A nanobody against the acidic helices of GlnK2

A lone histidine stood at the edge of the site, beside helices lined with aspartates, glutamates and small nonpolar side chains. That surface belonged to our target, the nitrogen regulatory protein GlnK2 from Halobacteria. Every structure and outcome here came from computation, and none from measurement at the bench.

The target sequence was: MSDADLPNDGGIKLVMAIIRPDKLADVKTALAEVGAPSLTVTNVSGRGSQPAKKSQWRGEEYTVDLHQKVKVECVVADTPAEDVADAIADAAHTGEKGDGKIFILPVENAIQVRTGKTGRDAV

The starting nanobody was: QVKLEESGGGLVQAGGSLRLSCAASGSTFPFSIMGWFRQAPGKEREFVADIRRYLGRTYYADSVKGRFTIYRDNYKNTVYLQMNSLKPEDTAVYYCNAKRSLYSPQYWGQGTQVTVSS

We numbered each chain sequentially, without an antibody scheme. Every change was made to the binder, always on the best design so far, which we called the reference.

At the start, CDR2 supplied most of the contacts. Its Arg52 and Arg57 formed salt bridges with the target's Asp83, which also took a hydrogen bond from Tyr59, while its Arg53 paired with the target's Asp90. Binder Tyr54 and Leu55 made backbone hydrogen bonds to the target's Asp86. From CDR1, Ser32 bonded to Asp90 and Phe29 leaned on that histidine, His93. From CDR3, Tyr103 rested against the target's Glu33.

Our first step was Ser32Arg + Arg53Gly + Leu55Tyr + Leu102Arg, a variant thought to be less able to bind the target. It could not be placed reliably, so no new contacts could be read. Losing both the Ser32 hydrogen bond and the Arg53 salt bridge to the target's Asp90 may have mattered, but the changes were not separated.

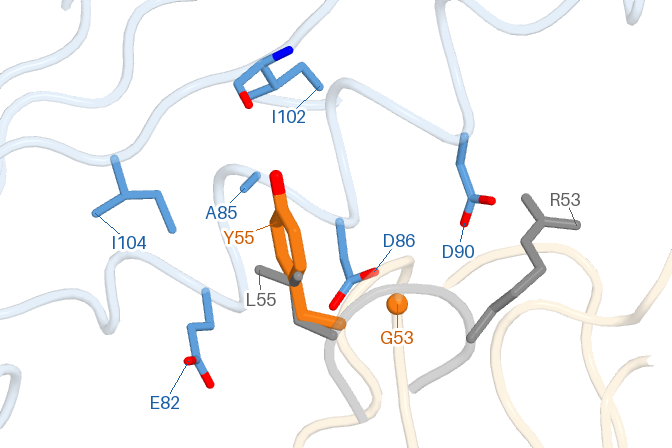
Leu55Tyr and Arg53Gly overlaid on the earlier pose near target Glu82, Asp86 and Asp90, with old side chains gray, new ones orange and target residues blue. Each close-up shows one of several predicted models, with close polar atoms joined by dashes; the text counts only contacts that most of the models share.

Next came Phe29Ser + Arg53Phe + Tyr54Gly + Arg57Lys, which on this prediction would make binding much weaker. Again the pose was uncertain. The set removed the rings lying against the target's His93 and Asp86, along with the charge facing its Asp90, and any of these losses could have contributed.

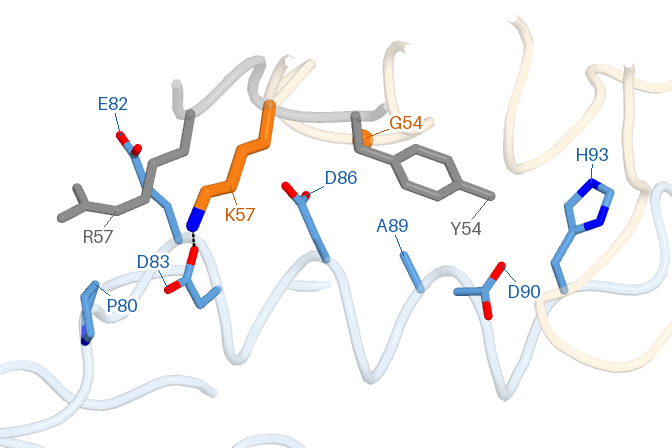
Tyr54Gly and Arg57Lys beside target Pro80, Asp83, Asp86 and Asp90.

Given Tyr54Trp alone, the variant was expected to surpass the reference in binding. Tyrosine had lain across the target's Asp86, Ala89 and Asp90. Tryptophan kept the backbone bond to Asp86, hydrogen-bonded to Asp90 and reached His93. Its broader ring probably covered this stretch of helix more fully, and we carried it forward.

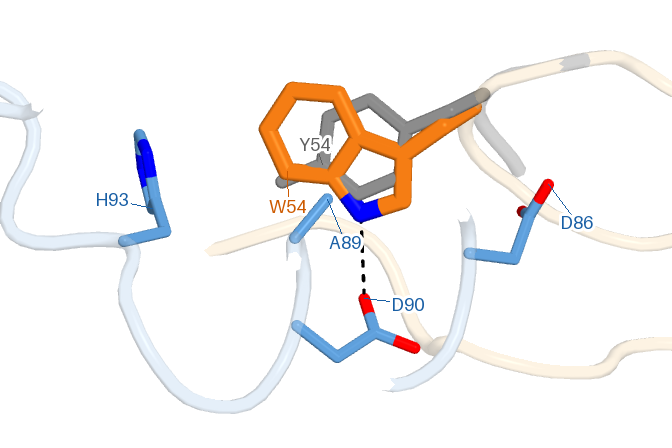
Tyr54Trp beside target Asp86, Ala89, Asp90 and His93.

For Ser101Tyr + Gln106Glu, both in CDR3, the model suggested higher affinity than before. Serine had only grazed the target's Glu33, whereas tyrosine lay between the helices against Ala30, Val34, Asp86, Ala87 and Asp90, with a hydrogen bond to Asp86.

Binder Arg100 gained a salt bridge to Asp90, and Leu102 settled on the target's Asp26 and Thr29, while Phe29 and Tyr103 lost their earlier contacts. Glu106 made no lasting contact, so filling the space between the helices was a plausible explanation, though not an isolated one. Both changes entered the reference.

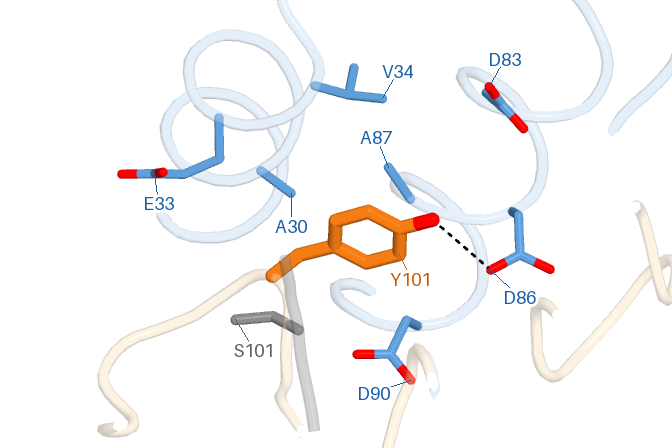
Ser101Tyr among target Ala30, Val34, Asp86, Ala87 and Asp90.

Against that reference, Leu102Ile was predicted to give a much poorer binder. Leucine had touched the target's Asp26, Thr29, Ala30 and Ala91. Isoleucine instead sat by Val34 and Asp83, with a backbone bond to Glu33, and binder Arg57 lost its salt bridge. Branching closer to the backbone may have fitted the original spot badly, shifting the pose.

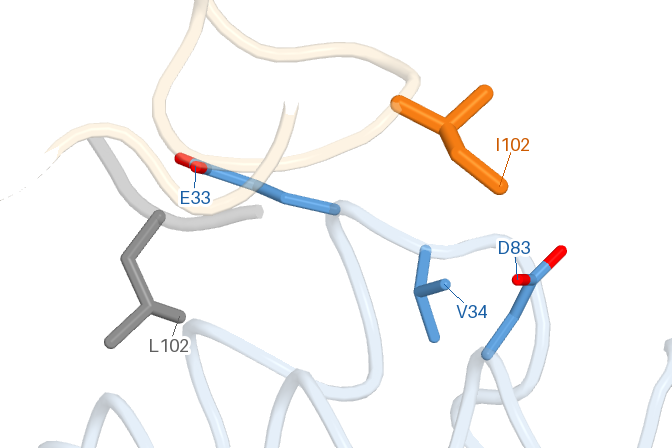
Leu102Ile near target Glu33, Val34 and Asp83, with the old binder overlaid on the new pose.

Thr58Ala + Lys99Arg was likely detrimental to binding, relative to the reference. Neither position, in CDR2 or CDR3, held a lasting contact before or after. Binder Arg57 did let go of the target's Pro80 and Asp83, but the contacts did not reveal why.

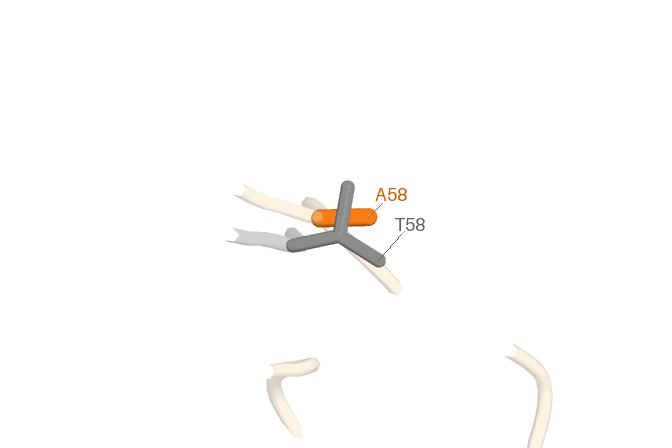
Thr58Ala, with no target residue close enough to draw.

The Leu55Arg + Arg100Lys + Tyr101Glu + Tyr103Leu variant was thought to be far less able to bind, and it had no dependable pose. Glutamate would bring negative charge to where tyrosine had met the target's Asp86 and Asp90. Repulsion was a reasonable guess, although the accompanying changes could also have been responsible.

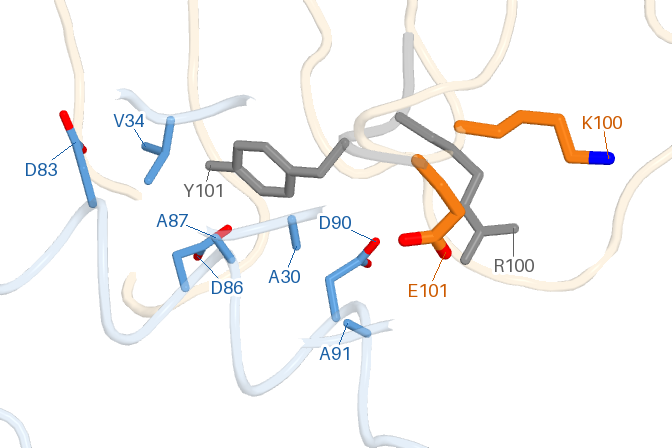
Tyr101Glu and Arg100Lys overlaid on the earlier pose near target Val34, Asp86 and Asp90.

We then tried Trp54Tyr + Arg57Lys, which on this prediction would weaken binding greatly. Tyrosine no longer reached the target's His93. Lysine merely brushed Glu82, where arginine had lain on Pro80 and paired with Asp83, and binder Ser32 and Arg53 lost their bonds to Asp90. Keeping the positive charge had not preserved the contacts in this combination.

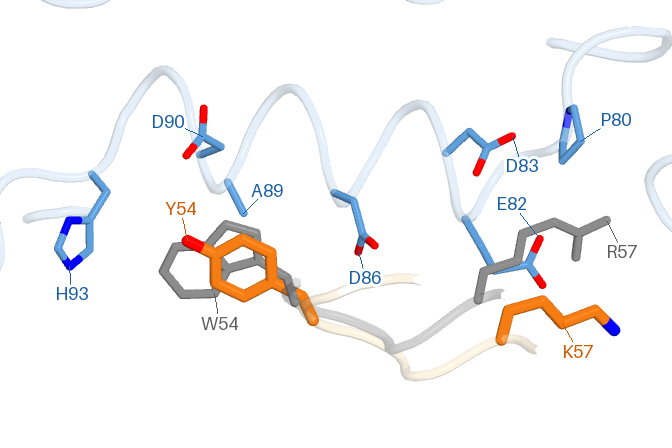
Trp54Tyr and Arg57Lys beside target Pro80, Glu82, Asp83 and His93.

Given Trp54Tyr by itself, the variant was expected to fall far short of the reference in binding. It could not be positioned with confidence. This isolated the value of tryptophan, whose span from the target's Asp86 to His93 apparently helped seat the binder, and meant that lysine need not explain the preceding result.

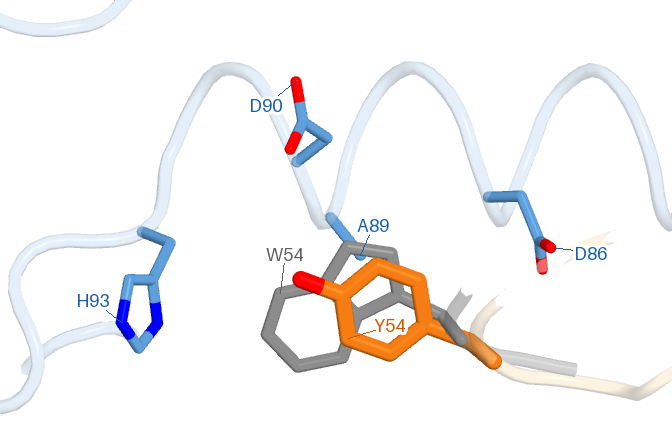
Trp54Tyr beside target Asp86, Ala89, Asp90 and His93.

With Arg52His + Trp54Gln + Tyr101Gln + Leu102Gln, the model suggested much lower affinity, and no reliable pose emerged. Polar amides replaced the side chains covering the target's alanines and Val34, while histidine, usually neutral, was a poor substitute for the arginine paired with Asp83. We could not apportion the loss.

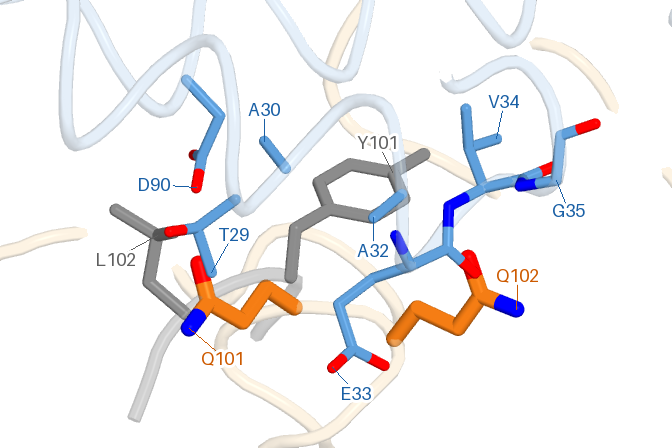
Tyr101Gln and Leu102Gln overlaid on the earlier pose near target Thr29, Ala30, Val34 and Asp90.

Against the reference, Tyr59His + Leu102Ile was predicted to make a far poorer binder. Histidine lost the hold that tyrosine had on the target's Asp83, perhaps because it was shorter. Isoleucine again left leucine's patch for Val34. Since that change had fared badly alone, the cost of histidine remained unknown.

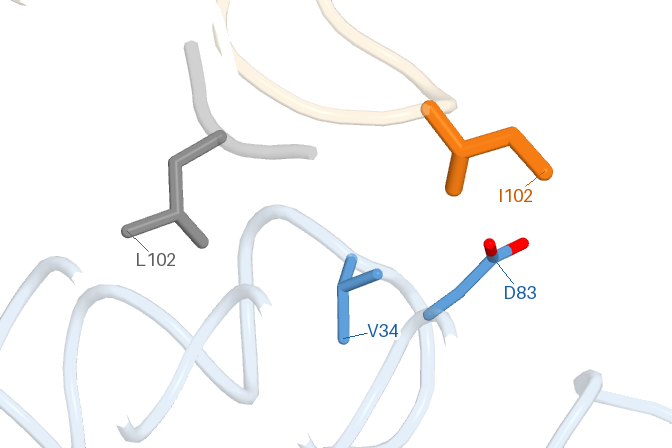
Leu102Ile near target Val34 and Asp83, with the old binder overlaid on the new pose.

Ser104Ala, in CDR3, was likely unfavorable for binding. Neither side chain steadily touched the target, yet binder Arg100 lost its salt bridge to Asp90 and Tyr101 its hydrogen bond to Asp86. An indirect effect on loop shape was possible, but the contacts gave no direct cause.

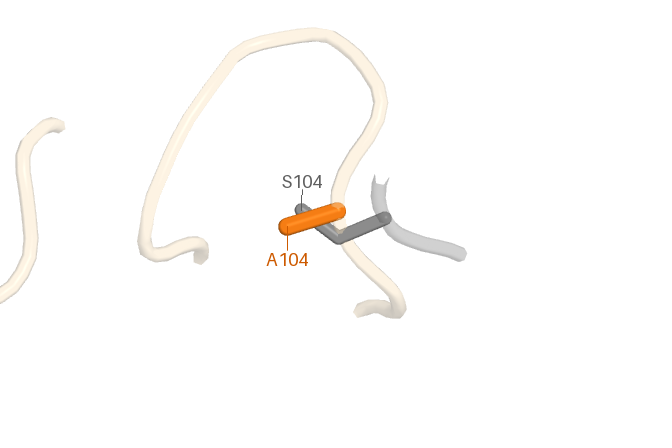
Ser104Ala, with no target residue near enough to show.

The Trp54Tyr + Tyr101Ser variant was thought to leave the binder much less able to bind. With both starting residues restored, position 54 withdrew from the target's Asp90 and His93, and position 101 had no lasting contact. Binder Leu102 also left Asp26 and Thr29, hinting that a substantial neighbor helped hold it there.

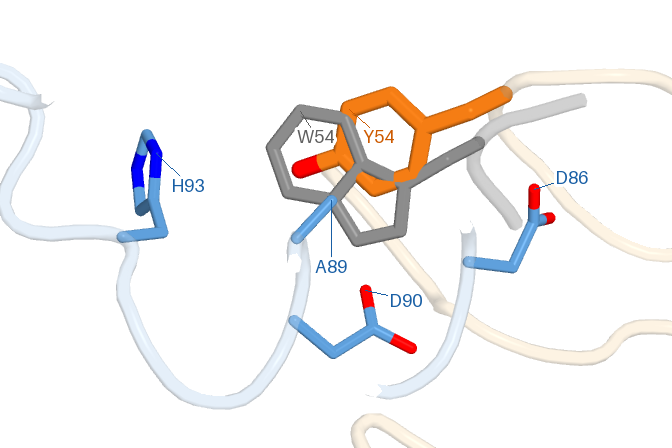
Trp54Tyr near target Asp86, Ala89, Asp90 and His93.

Leu55Phe, on this prediction, would make binding much weaker. Phenylalanine kept leucine's contact with the target's Glu82 and its backbone bond to Asp86, and added Ala85 and Ile104. However, binder Arg57 and Arg100 lost their salt bridges. The larger ring may have gained local contact by nudging the rest of the interface out of place.

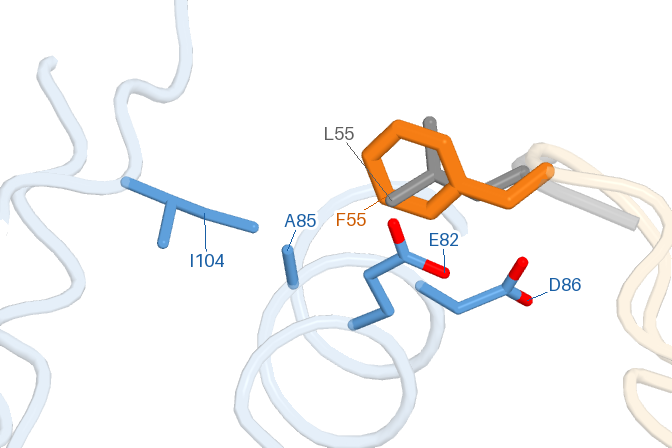
Leu55Phe beside target Glu82, Ala85, Asp86 and Ile104.

Given Trp54Tyr + Arg57Lys + Tyr101Ser + Leu102Ala, the variant was expected to bind far less well than the reference. Its placement was unresolved. Side chains shrank in both CDR2 and CDR3, presumably leaving less to cover either target helix, though the tryptophan reversal had already been costly alone.

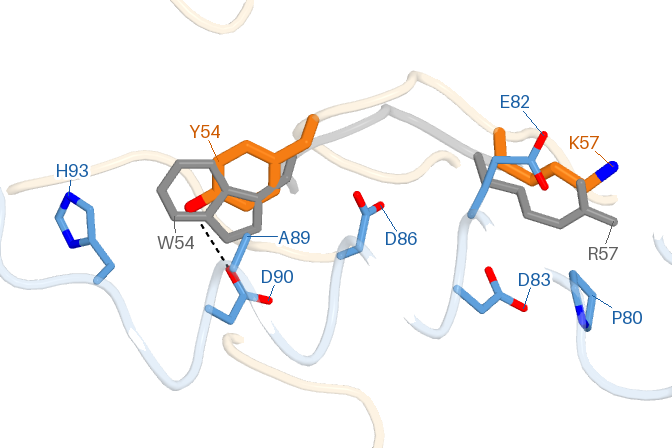
Trp54Tyr and Arg57Lys near target Pro80, Asp83, Asp86 and His93.

For Tyr103Arg, the model suggested lower affinity than before. Tyrosine had skimmed the target's Asp26 and Thr29, and arginine only skimmed Glu33 and Gly35. The added charge found no salt bridge, while binder Arg100 lost its own. An acidic surface, it seemed, did not reward positive charge just anywhere.

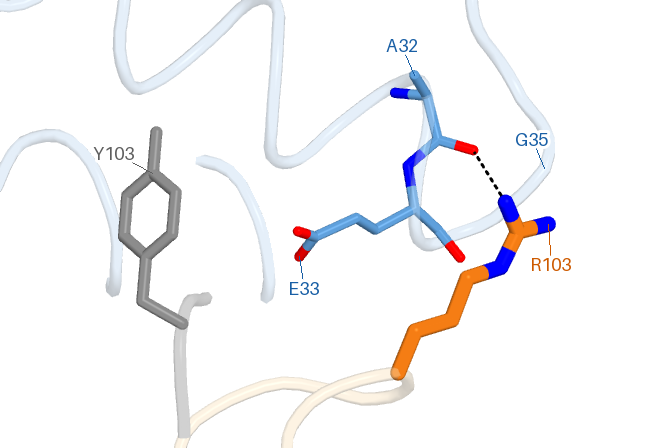
Tyr103Arg near target Ala32, Glu33 and Gly35, with the old binder overlaid on the new pose.

Against the reference, Thr58Ala + Tyr101Leu + Ser104Ala + Pro105Glu was predicted to give a better binder. Leucine gave up tyrosine's hydrogen bond to the target's Asp86 and nestled against Glu33, Val34 and Ala87. Binder Arg100 lost its salt bridge, and Leu102 lost contact with Ala30. The other changed positions made no lasting contact.

A compact nonpolar side chain may have suited the space between the helices, but no variant isolated it. Ser104Ala had been unfavorable alone and Thr58Ala had belonged to an unfavorable pair, so context may have mattered. We kept all four.

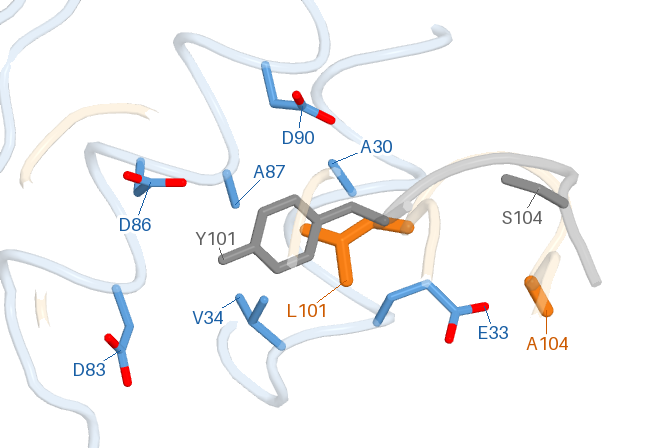
Tyr101Leu and Ser104Ala, with target Glu33, Val34, Asp86 and Ala87 among the residues drawn.

That design was the best overall, carrying Tyr54Trp + Thr58Ala + Ser101Leu + Ser104Ala + Pro105Glu + Gln106Glu. It was predicted to bind far better than the start, with moderate confidence in its interface.

Its sequence was: QVKLEESGGGLVQAGGSLRLSCAASGSTFPFSIMGWFRQAPGKEREFVADIRRWLGRAYYADSVKGRFTIYRDNYKNTVYLQMNSLKPEDTAVYYCNAKRLLYAEEYWGQGTQVTVSS

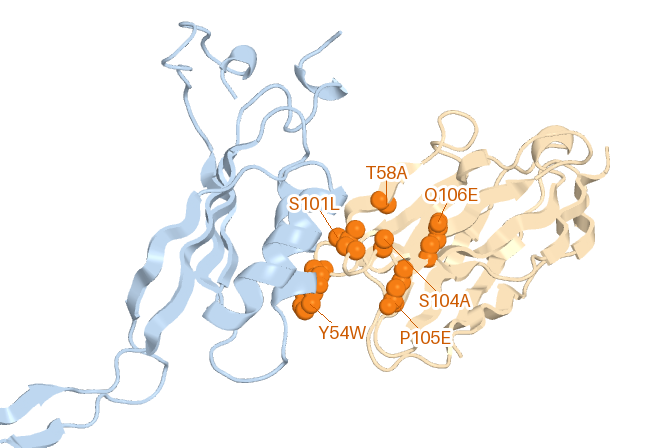
The whole final complex, with the target pale blue, the binder pale orange and side chains that differ from the start shown as orange spheres.

So what did this target want? The predictions favored a CDR2 that matched its acidic helix, with Arg52, Arg57 and Tyr59 on the target's Asp83 and Arg53 on its Asp90, assisted by Ser32 from CDR1. Those residues persisted, although none was tested alone. The clearest preference was for tryptophan at binder position 54, stretching from the target's Asp86 to His93, with leucine beside it at 55.

In CDR3, the predictions favored a sizeable, largely nonpolar residue at 101, leucine or tyrosine, against the target's Val34 and Ala87, and leucine at 102 against its Asp26, Thr29 and Ala91. They argued against shrinking position 54, phenylalanine at 55, isoleucine at 102 and an unpaired arginine at 103. Combinations that put small or strongly polar residues at 101 and 102 also fared poorly.